User: The target is a tetratricopeptide repeat protein from Armatimonas: MKTIRRIGVISLGIFLAIGSTATYQYVQEIQQSQVAWDWHWKAWKLQQKRHWVEAEQAWKMALRYEKPQRQGHIYLELAKIYQKQKQNQSAIDHYQKALSYDLGREQCADAHLQLGDLLNTQDSVATALPHWQEAARLTPVGMPLMAAGYMVHKEAEARLKTKNLPHRR
The starting nanobody is: QVQLVESGGGLVQAGGSLRLSCAASGSTFIFYAMGWYRQAPGKQRDFLAVINSGGSAHYADSVKGRFTISRDNAKNTAYLQMNSLKVEDTAVYYCAASDRYGFRPDYWGQGTQVTVSS

Co-folded model of the target and the binder:
Amino acid sequence: MKTIRRIGVISLGIFLAIGSTATYQYVQEIQQSQVAWDWHWKAWKLQQKRHWVEAEQAWKMALRYEKPQRQGHIYLELAKIYQKQKQNQSAIDHYQKALSYDLGREQCADAHLQLGDLLNTQDSVATALPHWQEAARLTPVGMPLMAAGYMVHKEAEARLKTKNLPHRR
Amino acid sequence: QVQLVESGGGLVQAGGSLRLSCAASGSTFIFYAMGWYRQAPGKQRDFLAVINSGGSAHYADSVKGRFTISRDNAKNTAYLQMNSLKVEDTAVYYCAASDRYGFRPDYWGQGTQVTVSS
């Protein structure tokens, strides 16, 4: 048995090495969470600097370490990167993947707005309309929203009004 | 769900220091990453700093070295220590909380005004 000075290591270490599967799993979870946190930060910072390729790679690393139920935000950021790079099908696929998660209300609205725009570019106005409608529904007038949420509502309503008129011929 | 209340804003001379506090209530504080943002008139809300429940912090390049984020989990409080303040730091400062795995805030405080005079 090691000395009491080694019990800081050993009390967790007796429990890590000998006694506690739960303690070992807890340390692993903390380490995985910290790795995901640092990759998420690196990816976000690269994206703000418009370093799209590096940001994409960093988001994919964050995806590897992030808990499955929280990966929706990462797919949303990847979708935005593919959209900025004009990789429209990849952007569509990733917005759709992000929307399969429980996103925050304003993020969900933004995803629907952007997905609608991308689907409309592929001449699928019918597939775009429900997404623009959903973006507007998620950001109702009078709801306390960040400025971005109000912008999403305004842009979604504009698309809906434009599509009630014949498409520019 | 969590409620956030900022305090510690005010008027300060350029070169001075100010410490903002963000008191959280209504939910388990340790489950959230805490962040500070600011918004100057006519500008978008800017990220400043974020700290996870374990105390690991990240900063915007514009404030790194001058601002320090910290948290006291026993008091359910986050702090922003702002040193070497500049007139350009004048803004409404917001505390924010997100889940411990994300940088996108789910909850916001009401904001506190910081004014730096020359």
How does it sit?

Advisor: Every structure and outcome here is a model's prediction, plausible but untested. Numbering is sequential along each chain, without an antibody scheme.

The nanobody's A33, F47, V50, H58 and F103 cover a helical face bearing target W37, H40, W41 and W44. In CDR2, N52 and S56 hydrogen-bond to target Q34. In CDR3, Y101 lies against target S33, E66 and R70, while R104 forms a salt bridge with target E77.

User: Each trial mutates the best binder so far, the parent. Would N52S improve it?

Advisor: No, a predicted setback. N52 bonds to target Q34 and rests on W37. Serine may be too short for both jobs, but the variant has no reliable pose to confirm that.

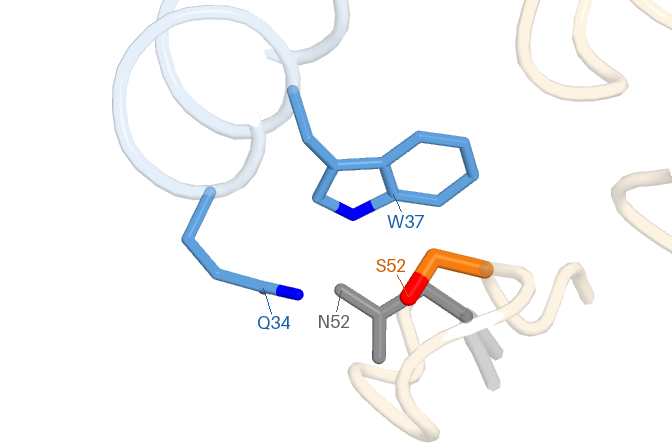
N52S beside target Q34 and W37, with the old side chain gray, the new one orange and target residues blue. In every panel, a dashed line is a polar contact in that particular model; only those that persist from model to model count as bonds in the text.

User: Should I worry about Y101G?

Advisor: No, it should enhance binding, and it becomes the parent. Glycine gives up tyrosine's hydrogen bond and packing, only grazing target R70 and H73. However, binder R100 gains a salt bridge with target D102 and packs against target L103 and G104. Glycine's flexibility may let CDR3 settle differently.

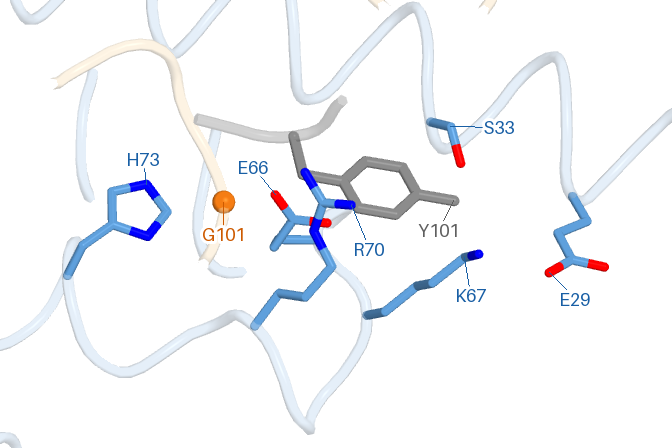
Y101G with target S33, E66, R70 and H73.

User: Give me a call on F103L: keep, cut, or indifferent?

Advisor: Cut; predicted binding worsens. Leucine touches the same target W37, H40, W41 and W44, but a ring probably fits this aromatic patch better. Binder N52 also loses its bond to target Q34.

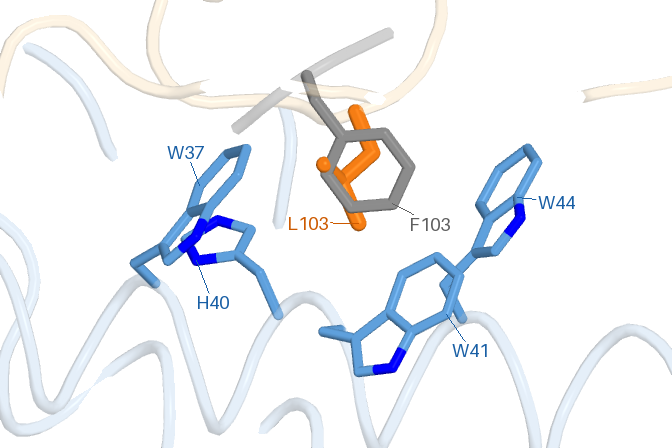
F103L against target W37, H40, W41 and W44.

User: Would V50I, I51V and R104Q together beat the parent?

Advisor: No, a lateral change in the model, so the parent stays. Position 50 still packs on target W37, and 51 still hardly reaches it. Glutamine keeps contact with target Q107 and loses the E77 salt bridge, but also removes a positive charge near target K80. Those effects may cancel.

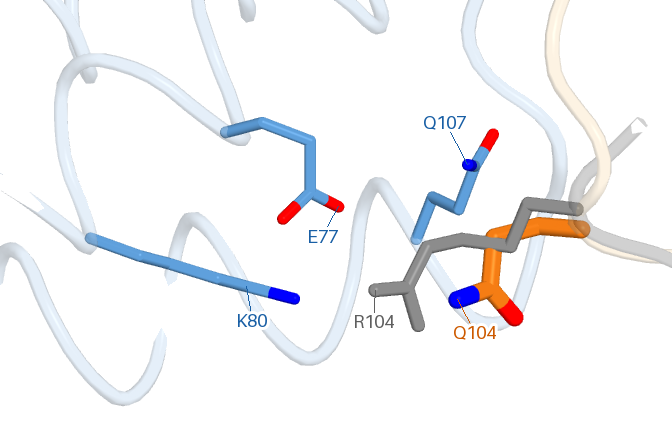
R104Q near target E77, K80 and Q107.

User: Could F31W with R100I hurt binding?

Advisor: Yes, it is predicted to worsen greatly. F31 only brushes target R70, and tryptophan finds no steady partner. Isoleucine loses R100's bonds to target H73 and D102 and its packing on that loop, and the pose shifts. Losing arginine looks the likelier cause, though neither mutation is tried alone.

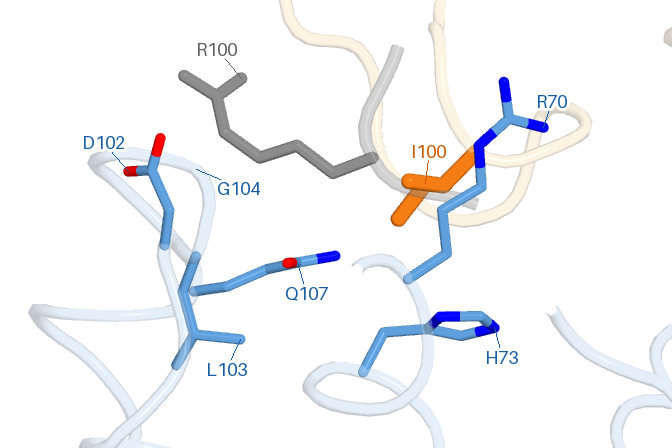
R100I with target R70, H73, D102, L103 and G104.

User: What's the call on Y32E with G54F?

Advisor: Keep both; predicted binding improves. Neither original residue has a steady contact. In CDR1, E32 now forms a salt bridge with target R70, despite the like charge of E66 nearby. In CDR2, F54 makes a hydrophobic contact with target I30. Either or both could account for the gain.

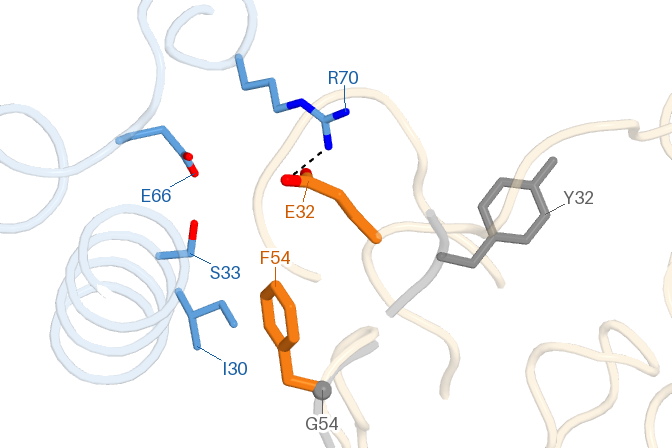
Y32E and G54F with target I30, E66 and R70.

User: Would G102T, F103Y and R104H improve on that parent?

Advisor: Yes, a predicted improvement, and all three carry forward. T102 trades glycine's backbone bond to target H73 for a bond to R70 and packing on W37. Y103 leaves target W37 but still covers H40, W41 and W44. H104 hydrogen-bonds to target E77, probably with less repulsion from K80.

Meanwhile, binder E32 switches its salt bridge from target R70 to K67, and binder D99's backbone bonds to R70. No single mutation can take the credit.

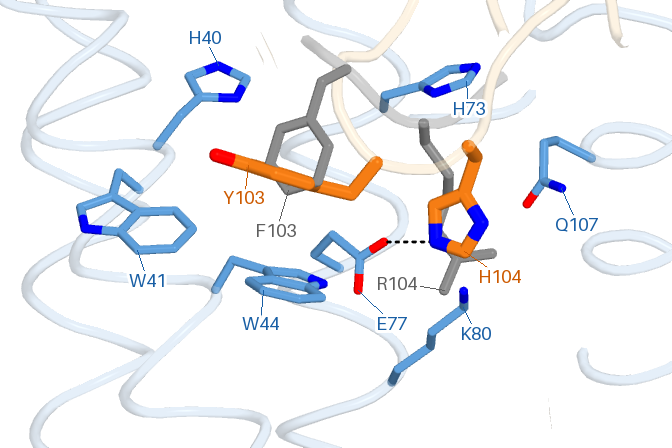
F103Y and R104H with target H40, W41, W44, E77 and K80.

User: Is N52Y with S56K cause for concern?

Advisor: Yes, expected binding falls sharply. Tyrosine still touches target W37 and lysine gains a salt bridge with D38, but both positions lose their hydrogen bonds to Q34. The pose shifts, and binder H58 loses its bond to target D38. The original small polar pair seems to fit better.

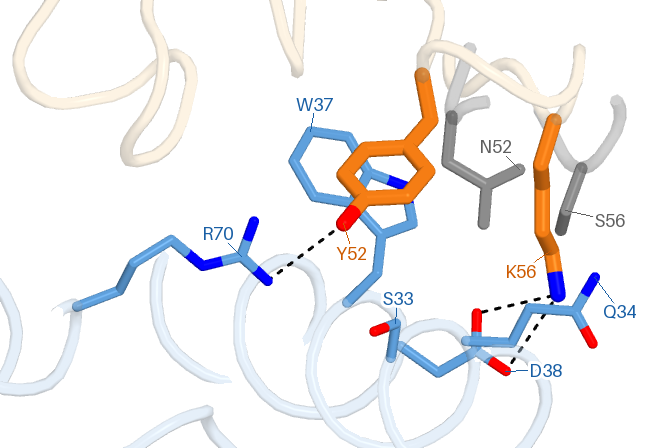
N52Y and S56K near target Q34, W37 and D38.

User: Keep or cut D99W?

Advisor: Cut; modelled binding is much worse. The backbone bond to target R70 disappears, tryptophan makes no lasting contact, and binder E32 loses target K67. Aspartate may help shape CDR3 in a way the bulky ring cannot.

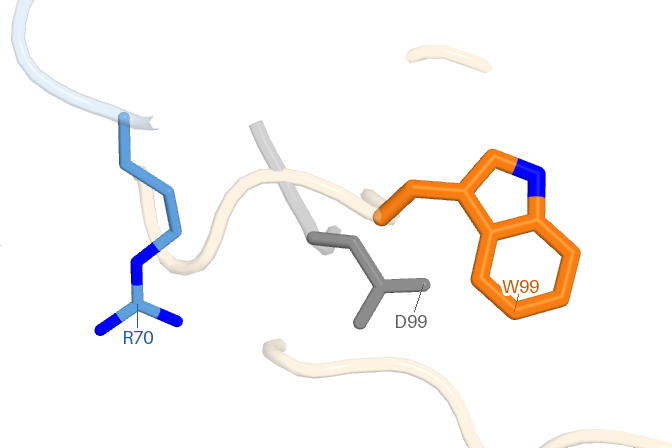
D99W near target R70.

User: Would swapping in V50W, H58M and R100L help?

Advisor: No, a large predicted setback, with a shifted pose. W50 reaches target W41 as well as W37. M58 lies against target W41, W44 and K45, without histidine's bonds to W37 and D38. L100 loses the salt bridge to target D102. Added hydrophobic contact apparently fails to replace these polar links, though the mutations' effects can't be separated.

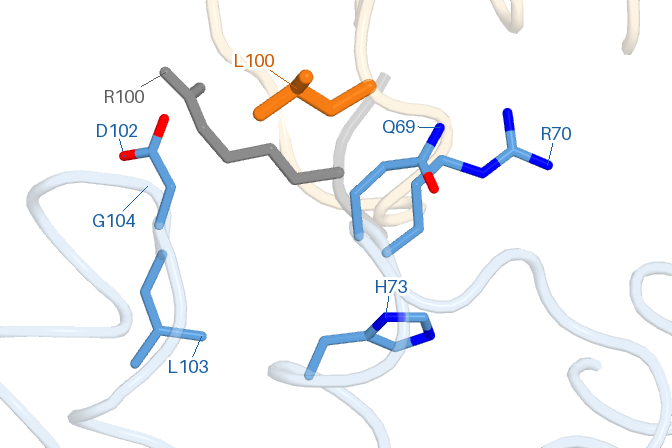
R100L with target R70, H73, D102, L103 and G104.

User: Should I be wary of F29S, E32D and Y103F together?

Advisor: Yes, binding is predicted to weaken. Position 29 has no stable contact either way, and F103 regains target W37. D32 pairs with target R70 instead of K67, while binder D99 and T102 lose their bonds to R70.

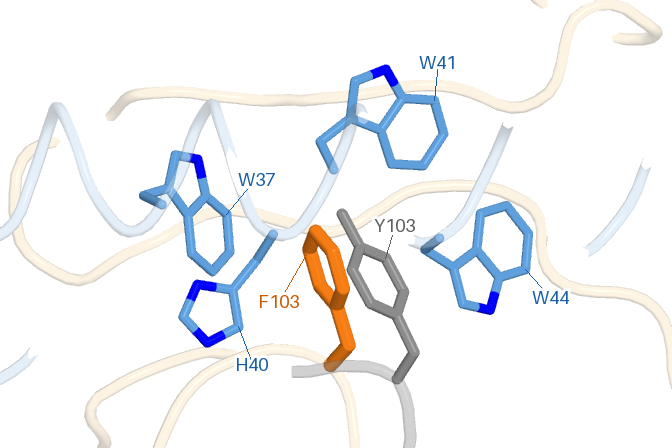
Y103F against target W37, H40, W41 and W44.

User: And your call on E32D alone?

Advisor: Cut; predicted binding worsens here too, so this mutation could explain the previous result. Aspartate keeps the charge but is one carbon shorter, apparently too short for target K67. It pairs with R70 instead, and binder T102 loses its contacts with target R70 and W37.

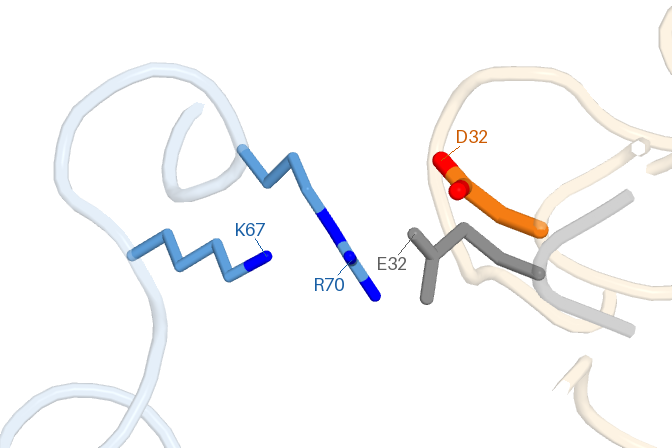
E32D with target K67 and R70.

User: Would restoring tyrosine with G101Y improve the current parent?

Advisor: No, a large setback in the model. The ring only skims target H40 and H73, without recovering its original contacts. Binder E32 loses target K67, and binder D99 loses its bond to R70, suggesting that the loop rearranges.

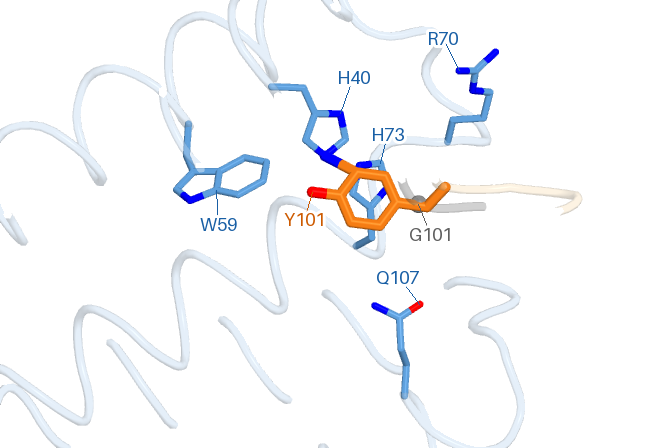
G101Y near target H40, R70 and H73.

User: Might V50H with T102A harm binding?

Advisor: Yes, it is expected to worsen. Both positions still touch target W37, but alanine lacks the hydroxyl to bond with R70, and the D99 backbone bond and E32's bridge to target K67 also go. A polar histidine may suit W37 less than valine does, though its share is unclear.

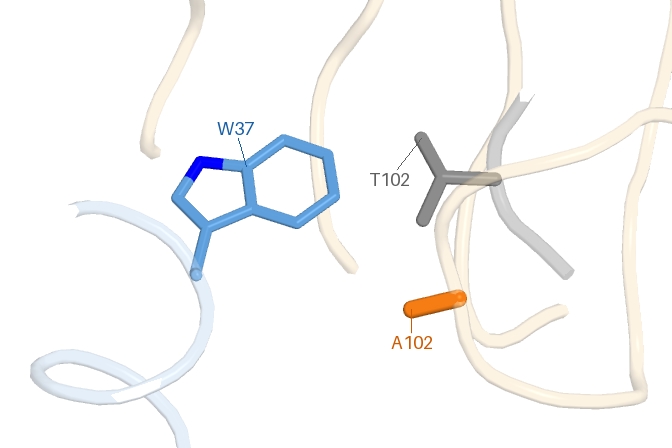
T102A beside target W37, with the old binder laid onto the new pose.

User: What's the verdict on G101F with Y103S?

Advisor: Cut; computed binding worsens. F101 packs against target W37, H40 and H73, while S103 bonds to W44 but leaves H40 and W41. The pose shifts, costing binder S56 its bond to target Q34 and E32 its bridge to K67. The new ring may only partly replace the one removed.

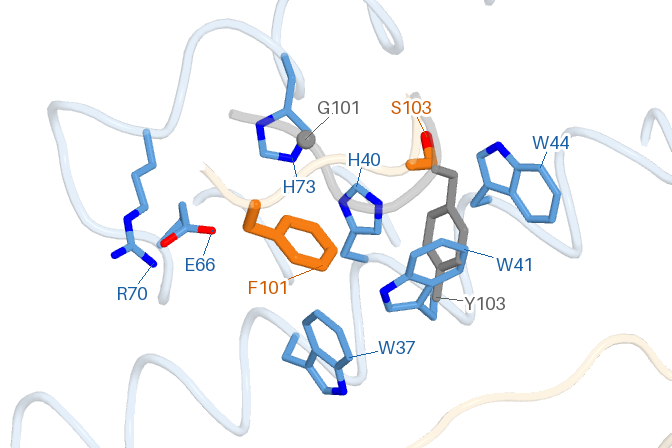
G101F and Y103S with target W37, H40, W41, W44 and H73.

User: Would G101A be an improvement?

Advisor: No, a large predicted setback. Alanine only grazes target H40, E66, R70 and H73, and binder E32 again trades target K67 for R70. Since even a methyl group is costly, the loop may need a backbone shape or tight fit that favors glycine.

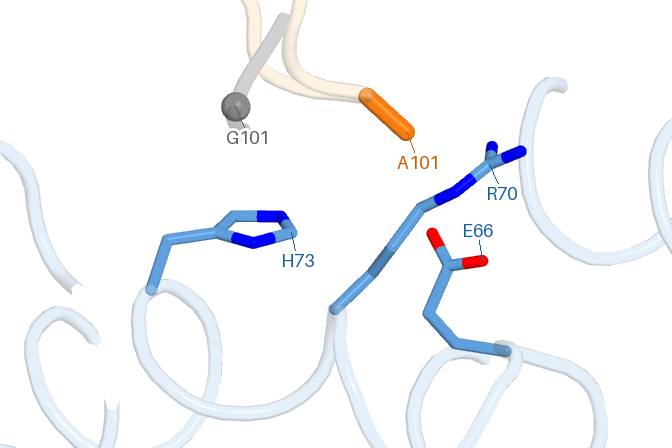
G101A near target E66, R70 and H73.

User: Which design comes out best, and what does this target want?

Advisor: The best carries Y32E, G54F, Y101G, G102T, F103Y and R104H: QVQLVESGGGLVQAGGSLRLSCAASGSTFIFEAMGWYRQAPGKQRDFLAVINSFGSAHYADSVKGRFTISRDNAKNTAYLQMNSLKVEDTAVYYCAASDRGTYHPDYWGQGTQVTVSS

Its predicted binding is far better than the starting design's, and the model is confident in the interface.

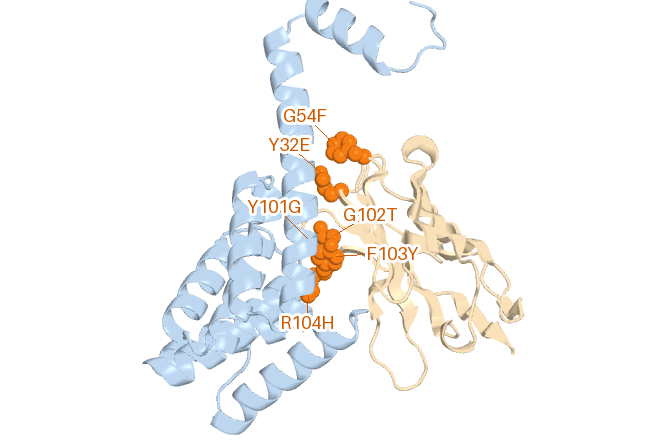
The final complex, with the target pale blue, the binder pale orange and side chains that differ from the start as orange spheres.

The predictions favor covering the target's W37, H40, W41 and W44 with an aromatic ring at binder 103, supported by A33, F47, V50 and H58. Around that patch, they favor polar partners with the right reach: N52 and S56 for target Q34, H58 for D38, E32 for K67, T102 and D99's backbone for R70, and R100 for target D102. Binder F54 on target I30 and H104 at target E77 fit too, though neither is tried alone.

In CDR3, the predictions favor glycine at 101 and aspartate at 99, probably for loop shape. They argue against any side chain at 101, bulk at 99, shortening E32 or N52, losing the ring at 103, and trading the polar contacts of H58 and R100 for hydrophobic ones.